# Reading an Antibody Interface, One Swap at a Time

The target is an HTH arsR-type domain-containing protein, and the binder is an antibody Fv made of a heavy chain (VH) and a light chain (VL).

Target sequence: MSSFDIDKLDDVIHSRLRLGIMTLLADSEAETFNALKEALKATQGNLSIQLRKLEEAGYVSIDKQIVSRKTLTTARLTPEGRKAFDAYLEALYSMVGRKPD

Starting design, VH then VL: VH: EVQLQESGPSLVKPSQTLSLTCSVTGDSISSKGWSWIRKFPGNKLEYMGYITPSGSTYYHPSLKSRISITRDTSKNQYYLQLNSVTTEDTATYYCARANLMYWGQGTSVTVSS VL: DIVLTQSPATLSVTPGDSVSLSCRASQSVDRDLHWYQQKSHESPRLLIKYASQSVSGIPSRFSGSGSGTDFTLSINSVETEDFGMYFCQQDYSLPMTFGGGTKLEIK

In silico complex, binder last:
């Protein structure tokens, strides 16, 4: 086993909640804010800032629409986010002694 | 290199609106999030709010009725507007990238009669 | 709101001493706790991100540890340029909050 490089674990993804968001979005095309909040058992303030961190990294795109006089917020994994998530998983597998492919 | 510079008045009278500008160089403001922070006398820092790449805003609940953060991407500037100021709004105001890696120099604002 | 309590409020030390600054959160912030330095007449500078992650351009004498509610910034062999204010900051949940700061001053 080659030594792993801790710096390859992406700080933006390496979080219980942010990894959860990336995982859910990797499985689906898009998720609403409320669906993510419920699935991850997060508070509104917690989820809001975690999504902002992912958006600033370019990993998630956020769309806000007014539907029936209410804001509908939808998150989608970007191509850059999918690439970063795959790289994160590869780094994690290297750390725990498994081959990514 | 990303640089931020605050500009605006150093003295504002109570009940007036405080308006500050942050000029950004070395990066496009449309691709990142941008924030305003203030430091009160006694070194207490408060995160006032931010504007996202999509143009969405977040405001601290204690300021929500009085604060507005906007941007002008053609000028590469973003703005703070704080309405109905009191002496309790006396602080040094900083603009910063939302991830707080890059800060302006800060501008001191006094609210006084 | 998540309250960050920093201690001590002031540390008086001689250059060459090693010191630890404490930040305690009122509830878990996981690893979403960051450390900043602010010297007189300067803007804040990020020293440590995500509790313990190094930042490019920051001297290796600065290190961070902790998770959850108890966090420490360590400075190994304080230099004269290190005197100033130190703040912790959490972005685990809105509103984002800062600690009250620790002043590091020459003895």

Proteins with this kind of domain are typically DNA-binding regulators of transcription. No experiment stands behind what follows: the structures and the effects on binding are all a model's predictions. Residues are numbered sequentially along each chain, so antibody positions may differ from standard schemes.

The site is mostly helical and rich in charge. Its helices offer R18, G45, N46, S48, I49, Q50, R52, K53, E55 and E56; strands add I62 and K64, and loops add D11, V12 and T43. In the starting design, VH covers the R52 to E56 stretch and K64: G33 makes a backbone H-bond to E56, Y50 packs on R52, P53 on E55 and S56 on K64. VL covers the rest. D32 and D91 pair with basic residues, Y50 and Q53 rest on D11, and the CDR-L3 run Y92, S93, L94 and M96 lies along G45, N46, I49 and Q50.

Each trial changes the best design so far, called the reference.

## Trial 1: VL Q53N and VL D91M

Two VL swaps are made together. Q53, in CDR-L2, packs on target D11. D91, in CDR-L3, packs on target K53, forms a salt bridge with it and adds a backbone H-bond.

The model suggests that the pair leaves affinity for the target far lower than before, so the reference stands. Neither new residue can be placed with confidence. A likely factor is that methionine has no charge to offer K53, but the trial cannot separate the two swaps.

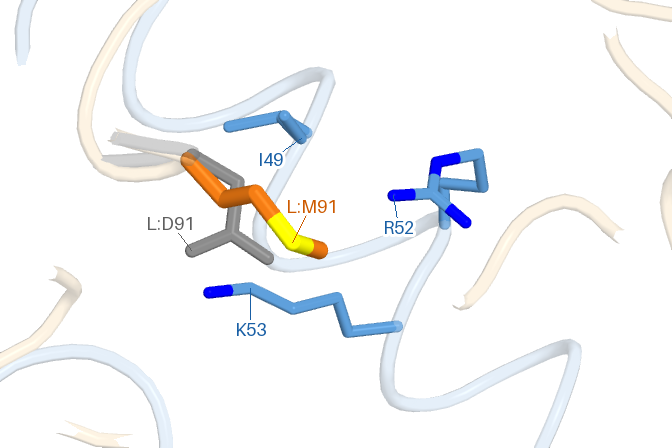
Close-up of VL D91M laid onto the earlier design's pose, with the old side chain gray, the new one orange and target residues I49, R52 and K53 blue. Each close-up shows one of several predicted models, with close polar atoms joined by dashes; the text follows the consensus of the predictions, so the two can differ.

## Trial 2: VL D32P

D32 sits in CDR-L1, where it forms salt bridges with target R18 and K53 and an H-bond to Q50. The swap puts proline there.

By the model's prediction, D32P impairs binding severely; the reference is unchanged. There is no dependable placement for P32. Proline is uncharged, so it cannot replace the salt bridges to two basic residues, which plausibly accounts for much of the loss.

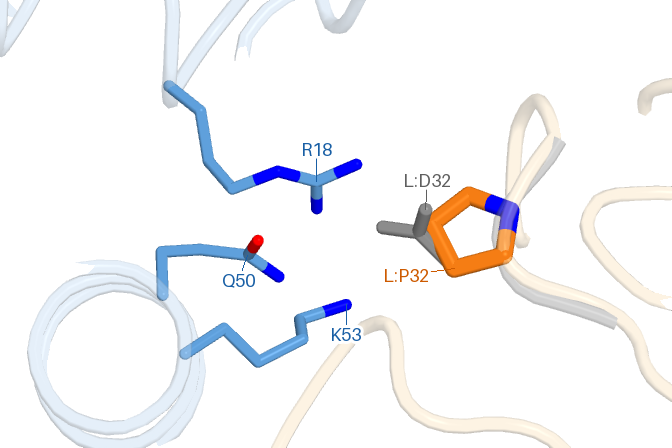
Close-up of VL D32P laid onto the earlier design's pose, with target residues R18, Q50 and K53.

## Trial 3: VH Y50M and VL S93N

This trial changes both chains. VH Y50, in CDR-H2, packs on target R52. VL S93, in CDR-L3, packs on N46 and H-bonds to its backbone.

Versus the reference, the double swap is predicted to bind far worse, and it is dropped. VH M50 still packs on R52, while VL N93 makes only faint contact with G45, N46 and I49. Nearby, VL D91 loses its backbone H-bond to K53 and VL Y92 its packing on N46. The visible damage is therefore on the VL side, though the blame cannot be divided.

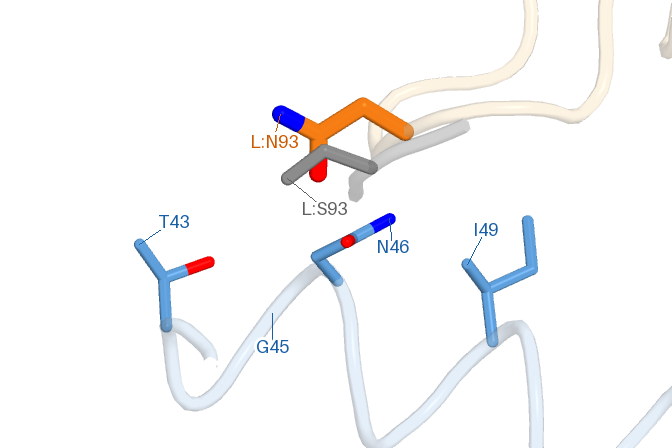
Close-up of VL S93N, with target residues T43, G45, N46 and I49.

## Trial 4: VL D32Y

Position 32 of VL is tested again, this time with tyrosine. The aspartate it replaces still holds R18 and K53 by salt bridges and Q50 by an H-bond.

The predicted effect of D32Y on target engagement is a large reduction relative to the reference, which stays in place. No trustworthy position emerges for Y32. Tyrosine is polar and aromatic but carries no negative charge, probably the feature that matters beside two basic residues.

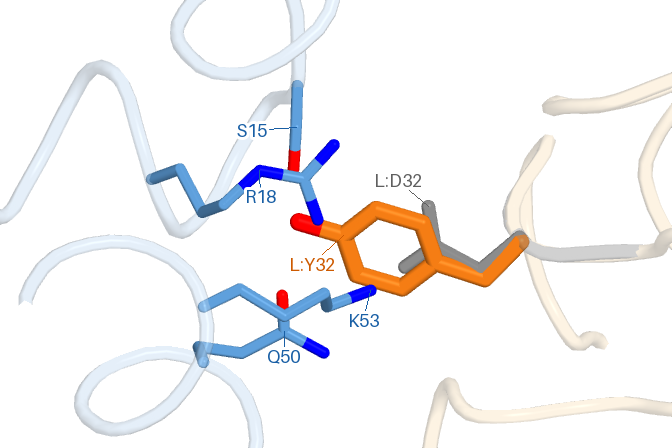
Close-up of VL D32Y laid onto the earlier design's pose, with target residues S15, R18, Q50 and K53.

## Trial 5: VL Y92L

Y92, in CDR-L3, makes backbone H-bonds to target N46 and Q50, and its side chain packs on N46. The swap brings in leucine.

The model suggests that Y92L leaves affinity for the target lower than before, so tyrosine is kept. L92 retains only the backbone H-bond to Q50. VL Q53 gains an H-bond to D11, but VL S93 no longer packs on N46, nor VH S56 on K64. Leucine, greasy and not aromatic, seems a poor substitute beside polar N46.

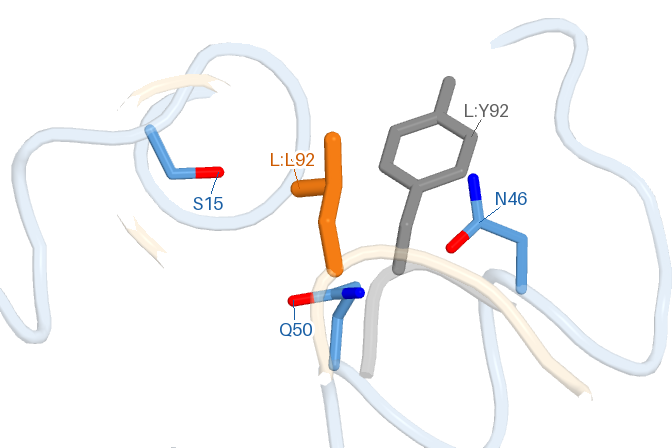
Close-up of VL Y92L, with target residues S15, N46 and Q50.

## Trial 6: VL Y92G

The same tyrosine, with its packing on N46 and backbone H-bonds to N46 and Q50, is now cut back to glycine.

Y92G is predicted to impair binding, and the reference carries on unaltered. G92 keeps the backbone H-bond to Q50 but not the one to N46, and VL S93 again stops packing on N46. A new salt bridge between VL D91 and target R52 does not make up the difference. With no side chain, glycine has little to pack with, a likely reason for the loss.

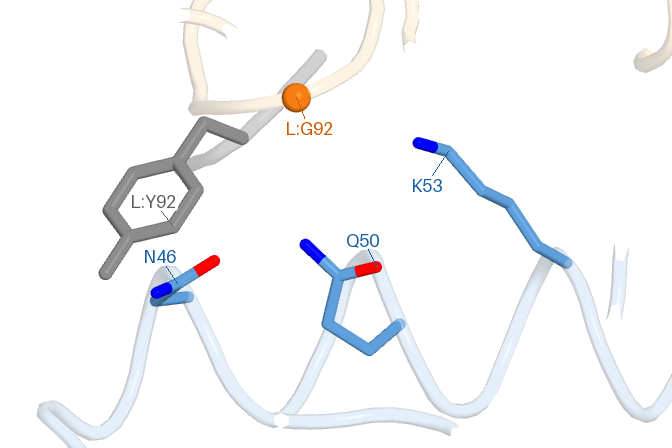
Close-up of VL Y92G, with target residues N46, Q50 and K53.

## Trial 7: VL D32L

Leucine now takes the place of VL D32, the CDR-L1 partner of target R18, K53 and Q50.

Versus the reference, D32L is predicted to bind far worse, and aspartate stays. The model cannot settle L32 against the target. An oily side chain offers neither charge nor H-bond to this basic patch, the likeliest reason for the drop.

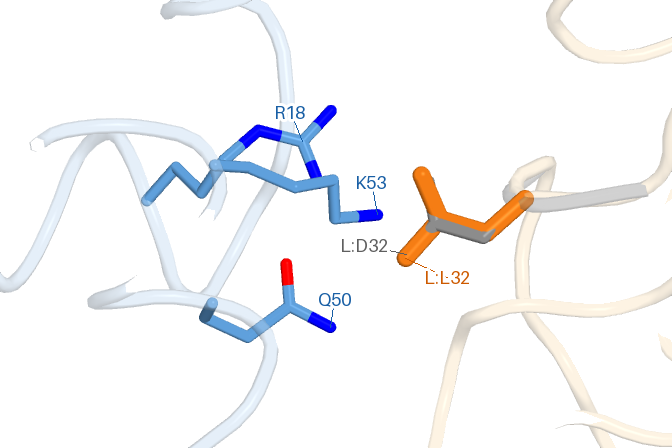
Close-up of VL D32L laid onto the earlier design's pose, with target residues R18, Q50 and K53.

## Trial 8: VL M96F

M96, near the end of CDR-L3, packs on target I49. Phenylalanine is also hydrophobic, but it is aromatic and more rigid.

The predicted effect of M96F on target engagement is a large reduction relative to the reference, which keeps its methionine. F96 has no reliable pose, so the contacts do not explain the result. Perhaps the stiffer ring does not fit where methionine does.

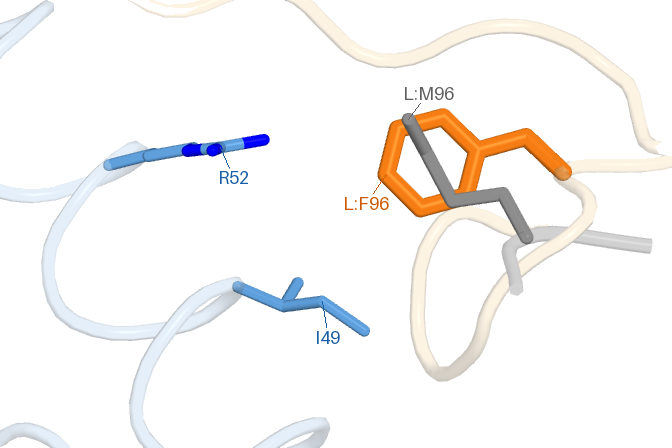
Close-up of VL M96F, with target residues I49 and R52.

## Trial 9: VH S54D and VL S93E

Both swaps replace serine with an acid. VH S54, in CDR-H2, has only slight contact with target I62. VL S93 packs on N46 and H-bonds to its backbone.

The model suggests that the pair leaves affinity for the target higher than before. Both swaps are carried forward, making a new reference. VL E93 now H-bonds to T43 and packs on G45 and N46, while VH D54 lightly touches I62 and K64. VL Y50 also gains packing on K53. The longer glutamate probably reaches more of the target than serine did, but the two swaps' shares are unknown.

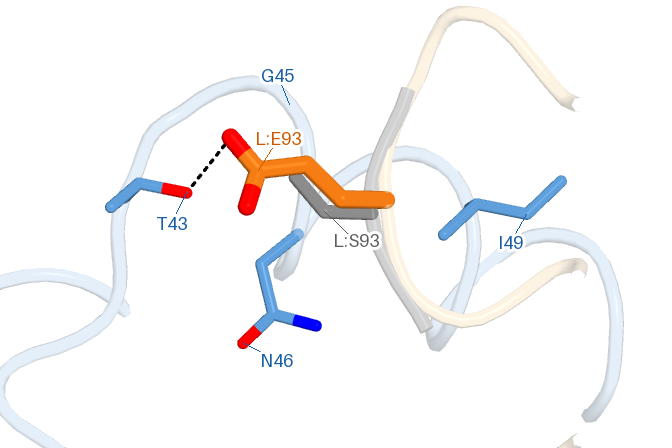
Close-up of VL S93E, with target residues T43, G45, N46 and I49.

## Trial 10: VL D32Y

The tyrosine swap is repeated in the new reference, where VL D32 forms salt bridges with target R18 and K53.

D32Y is again predicted to impair binding by a wide margin, and the reference holds. Y32 cannot be positioned confidently here either. The changed surroundings do not remove the apparent need for a negative charge.

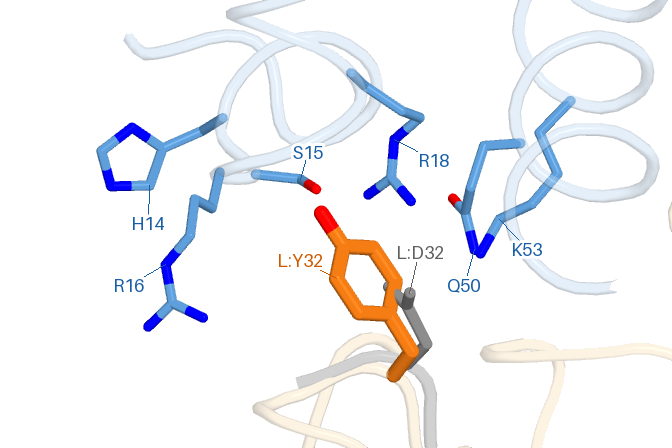
Close-up of VL D32Y laid onto the earlier design's pose, with target residues H14, S15, R16, R18, Q50 and K53.

## Trial 11: VH D54G and VL Y92T

VH D54 lightly touches target I62 and K64. VL Y92 packs on N46 and makes backbone H-bonds to N46 and Q50.

Versus the reference, this pair is predicted to bind worse, and neither swap is kept. VH G54 has no lasting contact with the target. VL T92 retains both backbone H-bonds but loses the packing on N46, as expected of a smaller side chain. The result belongs to the pair.

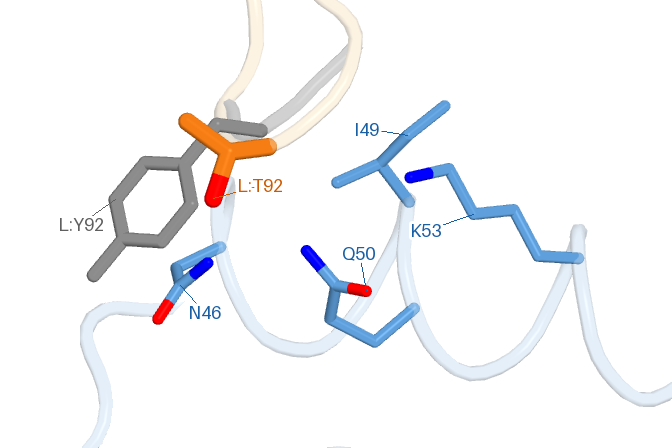
Close-up of VL Y92T, with target residues N46, I49, Q50 and K53.

## Trial 12: VL R31K and VL Y50K

VL R31, in CDR-L1, grazes target D11 and H14. VL Y50, in CDR-L2, packs on D11 and K53. Both become lysine.

The predicted effect of the two swaps on target engagement is a large reduction relative to the reference, which remains as it was. K31 loses its contact. K50 gains a salt bridge with D11 but sits near R18, a like charge, and VL D32 loses its salt bridge with R18. Repulsion between K50 and R18 may outweigh the new pairing.

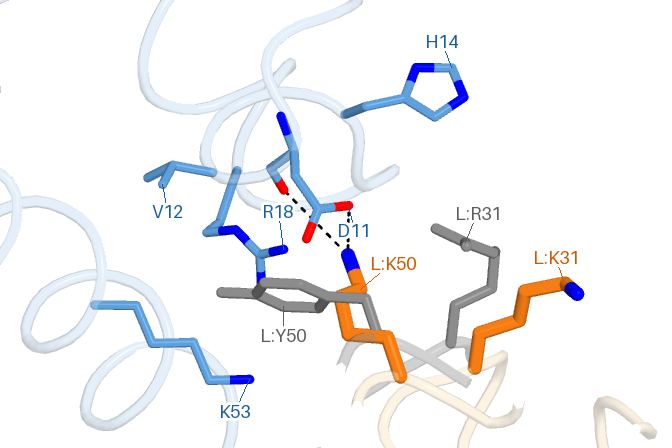
Close-up of VL R31K and VL Y50K, with target residues D11, V12, H14, R18 and K53.

## Trial 13: VH S31E

S31, in CDR-H1, has no steady contact with the target. The swap gives it a negative charge.

The model suggests that S31E leaves affinity for the target about where it was, so the swap is not adopted. E31 makes no steady contact either, probably because it lies too far away for its charge to count. VL Y50 loses its packing on K53, without visible cost.

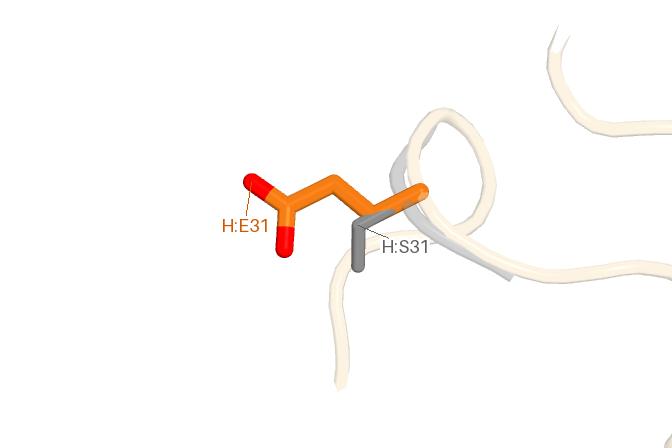
Close-up of VH S31E, where no target residue is close enough to be drawn.

## Trial 14: VL Y50M and VL D91F

VL Y50 packs on target D11 and K53. VL D91 contacts K53 by packing, a salt bridge and a backbone H-bond.

The combination is predicted to impair binding severely; both original residues stay. The model finds no firm placement for M50 or F91. Phenylalanine cannot restore the lost charge pairing with K53, a plausible contributor, but the swaps are not separated.

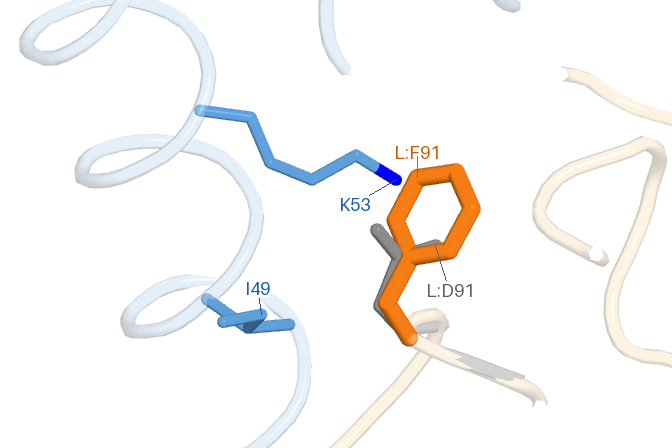
Close-up of VL D91F laid onto the earlier design's pose, with target residues I49 and K53.

## Trial 15: VH D54V

Here VH D54, which lightly touches target I62 and K64, is changed alone, to valine.

Versus the reference, D54V is predicted to bind worse, and aspartate is retained. V54 still brushes I62 but no longer K64, while VL D91 gains packing on I49. Losing a negative charge near basic K64 is a likely reason.

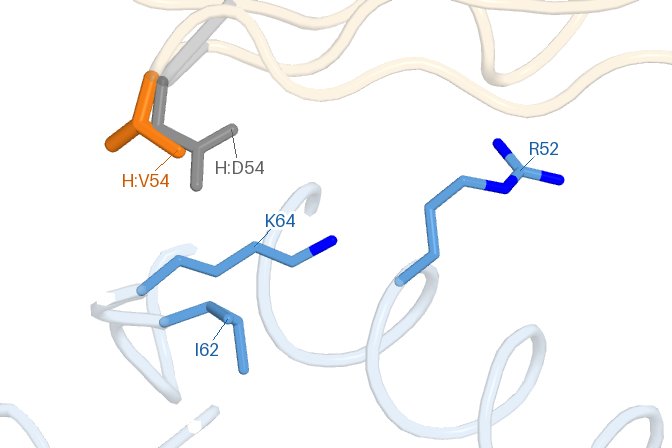
Close-up of VH D54V, with target residues R52, I62 and K64.

## Trial 16: VL Y92K and VL E93S

Two CDR-L3 neighbors change. Y92 packs on target N46, with backbone H-bonds to N46 and Q50. E93 H-bonds to T43 and packs on G45 and N46.

The predicted effect of this pair on target engagement is a reduction relative to the reference, which is left alone. K92 keeps only the H-bond to Q50, and S93 barely meets N46. VH D54 gains a salt bridge with R52, yet the design still falls short. Serine's shorter side chain probably gives up some of glutamate's reach, though lysine's share is unknown.

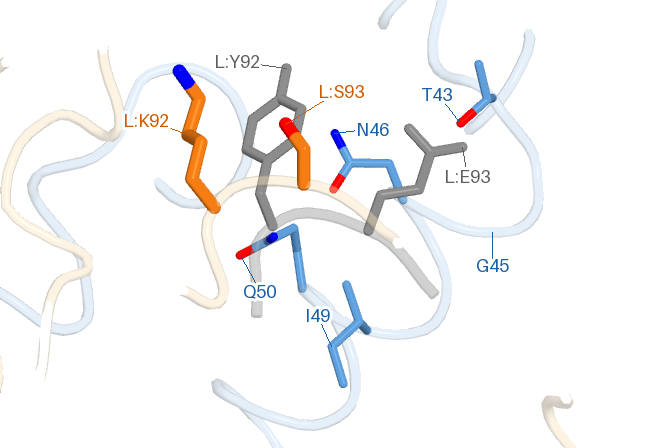
Close-up of VL Y92K and VL E93S, with target residues T43, G45, N46, I49 and Q50.

## Trial 17: VH S30T

S30, in CDR-H1, makes no steady contact with the target. Threonine is slightly larger and still polar.

The model suggests that S30T leaves affinity for the target about where it was, and serine remains. T30 touches nothing steadily. VH K32 gains packing on E56, with no clear benefit. So mild a change away from the interface would be expected to matter little.

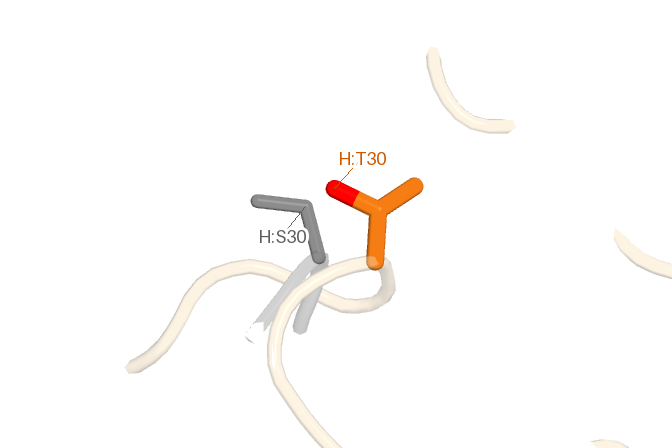
Close-up of VH S30T, where no target residue is close enough to be drawn.

## Trial 18: VH A98L

A98, in CDR-H3, only just reaches target E56. Leucine is larger and more hydrophobic.

A98L is predicted to improve binding, and it joins the reference. L98 packs on E56, VH D54 forms a salt bridge with R52, and VL Y50 adds packing on V12. The likely reason is size: leucine has more side chain to make contact with than alanine.

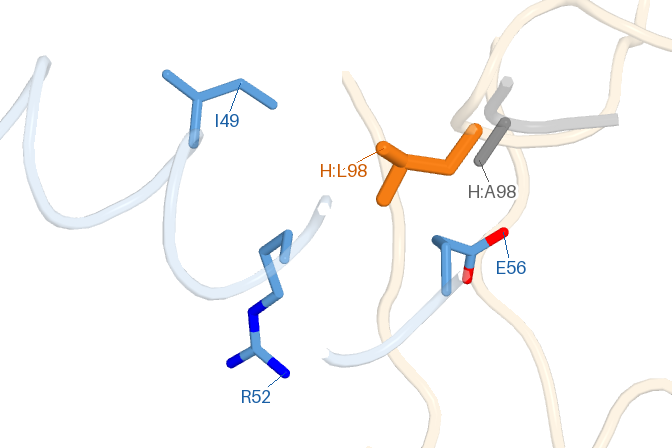
Close-up of VH A98L, with target residues I49, R52 and E56.

## The final design

The best design carries VH S54D, VH A98L and VL S93E. It is predicted to bind far better than the starting design, with a confidently modelled interface.

Final design, VH then VL: VH: EVQLQESGPSLVKPSQTLSLTCSVTGDSISSKGWSWIRKFPGNKLEYMGYITPDGSTYYHPSLKSRISITRDTSKNQYYLQLNSVTTEDTATYYCARLNLMYWGQGTSVTVSS VL: DIVLTQSPATLSVTPGDSVSLSCRASQSVDRDLHWYQQKSHESPRLLIKYASQSVSGIPSRFSGSGSGTDFTLSINSVETEDFGMYFCQQDYELPMTFGGGTKLEIK

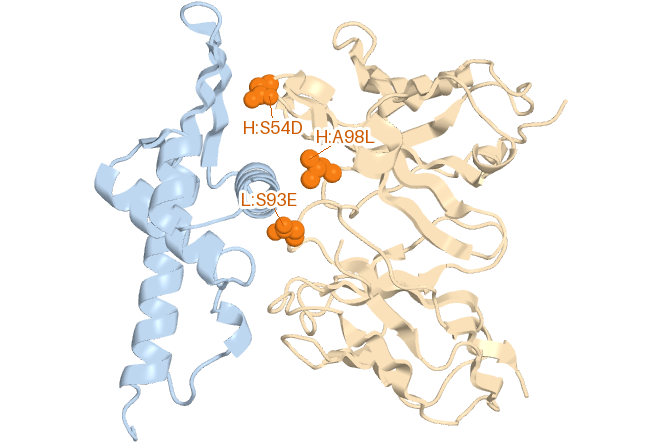
The whole final complex, with the target pale blue, the binder pale orange and the side chains that differ from the start shown as orange spheres.

## What this target wants from a binder

The predictions favor acids facing the target's basic residues. VL D32 is the clearest case: proline, leucine and tyrosine are all predicted to do far worse there, and none carries a negative charge. VL D91, opposite K53, looks similar, but it was changed only alongside other residues. At VH 54, aspartate is favored over valine near K64 and R52.

Along CDR-L3, tyrosine at VL 92 is the safest choice. Leucine and glycine each weaken predicted binding, and threonine and lysine do so in company. Backbone H-bonds alone do not seem to be enough, though the contacts do not fully show why. VL 93 seems to suit a long, polar glutamate that reaches T43, with the caveat that it was always changed with a partner. VL M96 should stay, since phenylalanine is strongly disfavored against I49.

VH 98 favors a larger hydrophobic side chain beside E56. VL Y50 is best left alone: lysine brings a positive charge close to R18, and methionine also fared badly, though both were tested in pairs. VH 30 and 31 lie outside the contact area, and the swaps tried there change little.

Above all, the predictions favor keeping negative charge near R18 and K53, and not adding positive charge beside R18.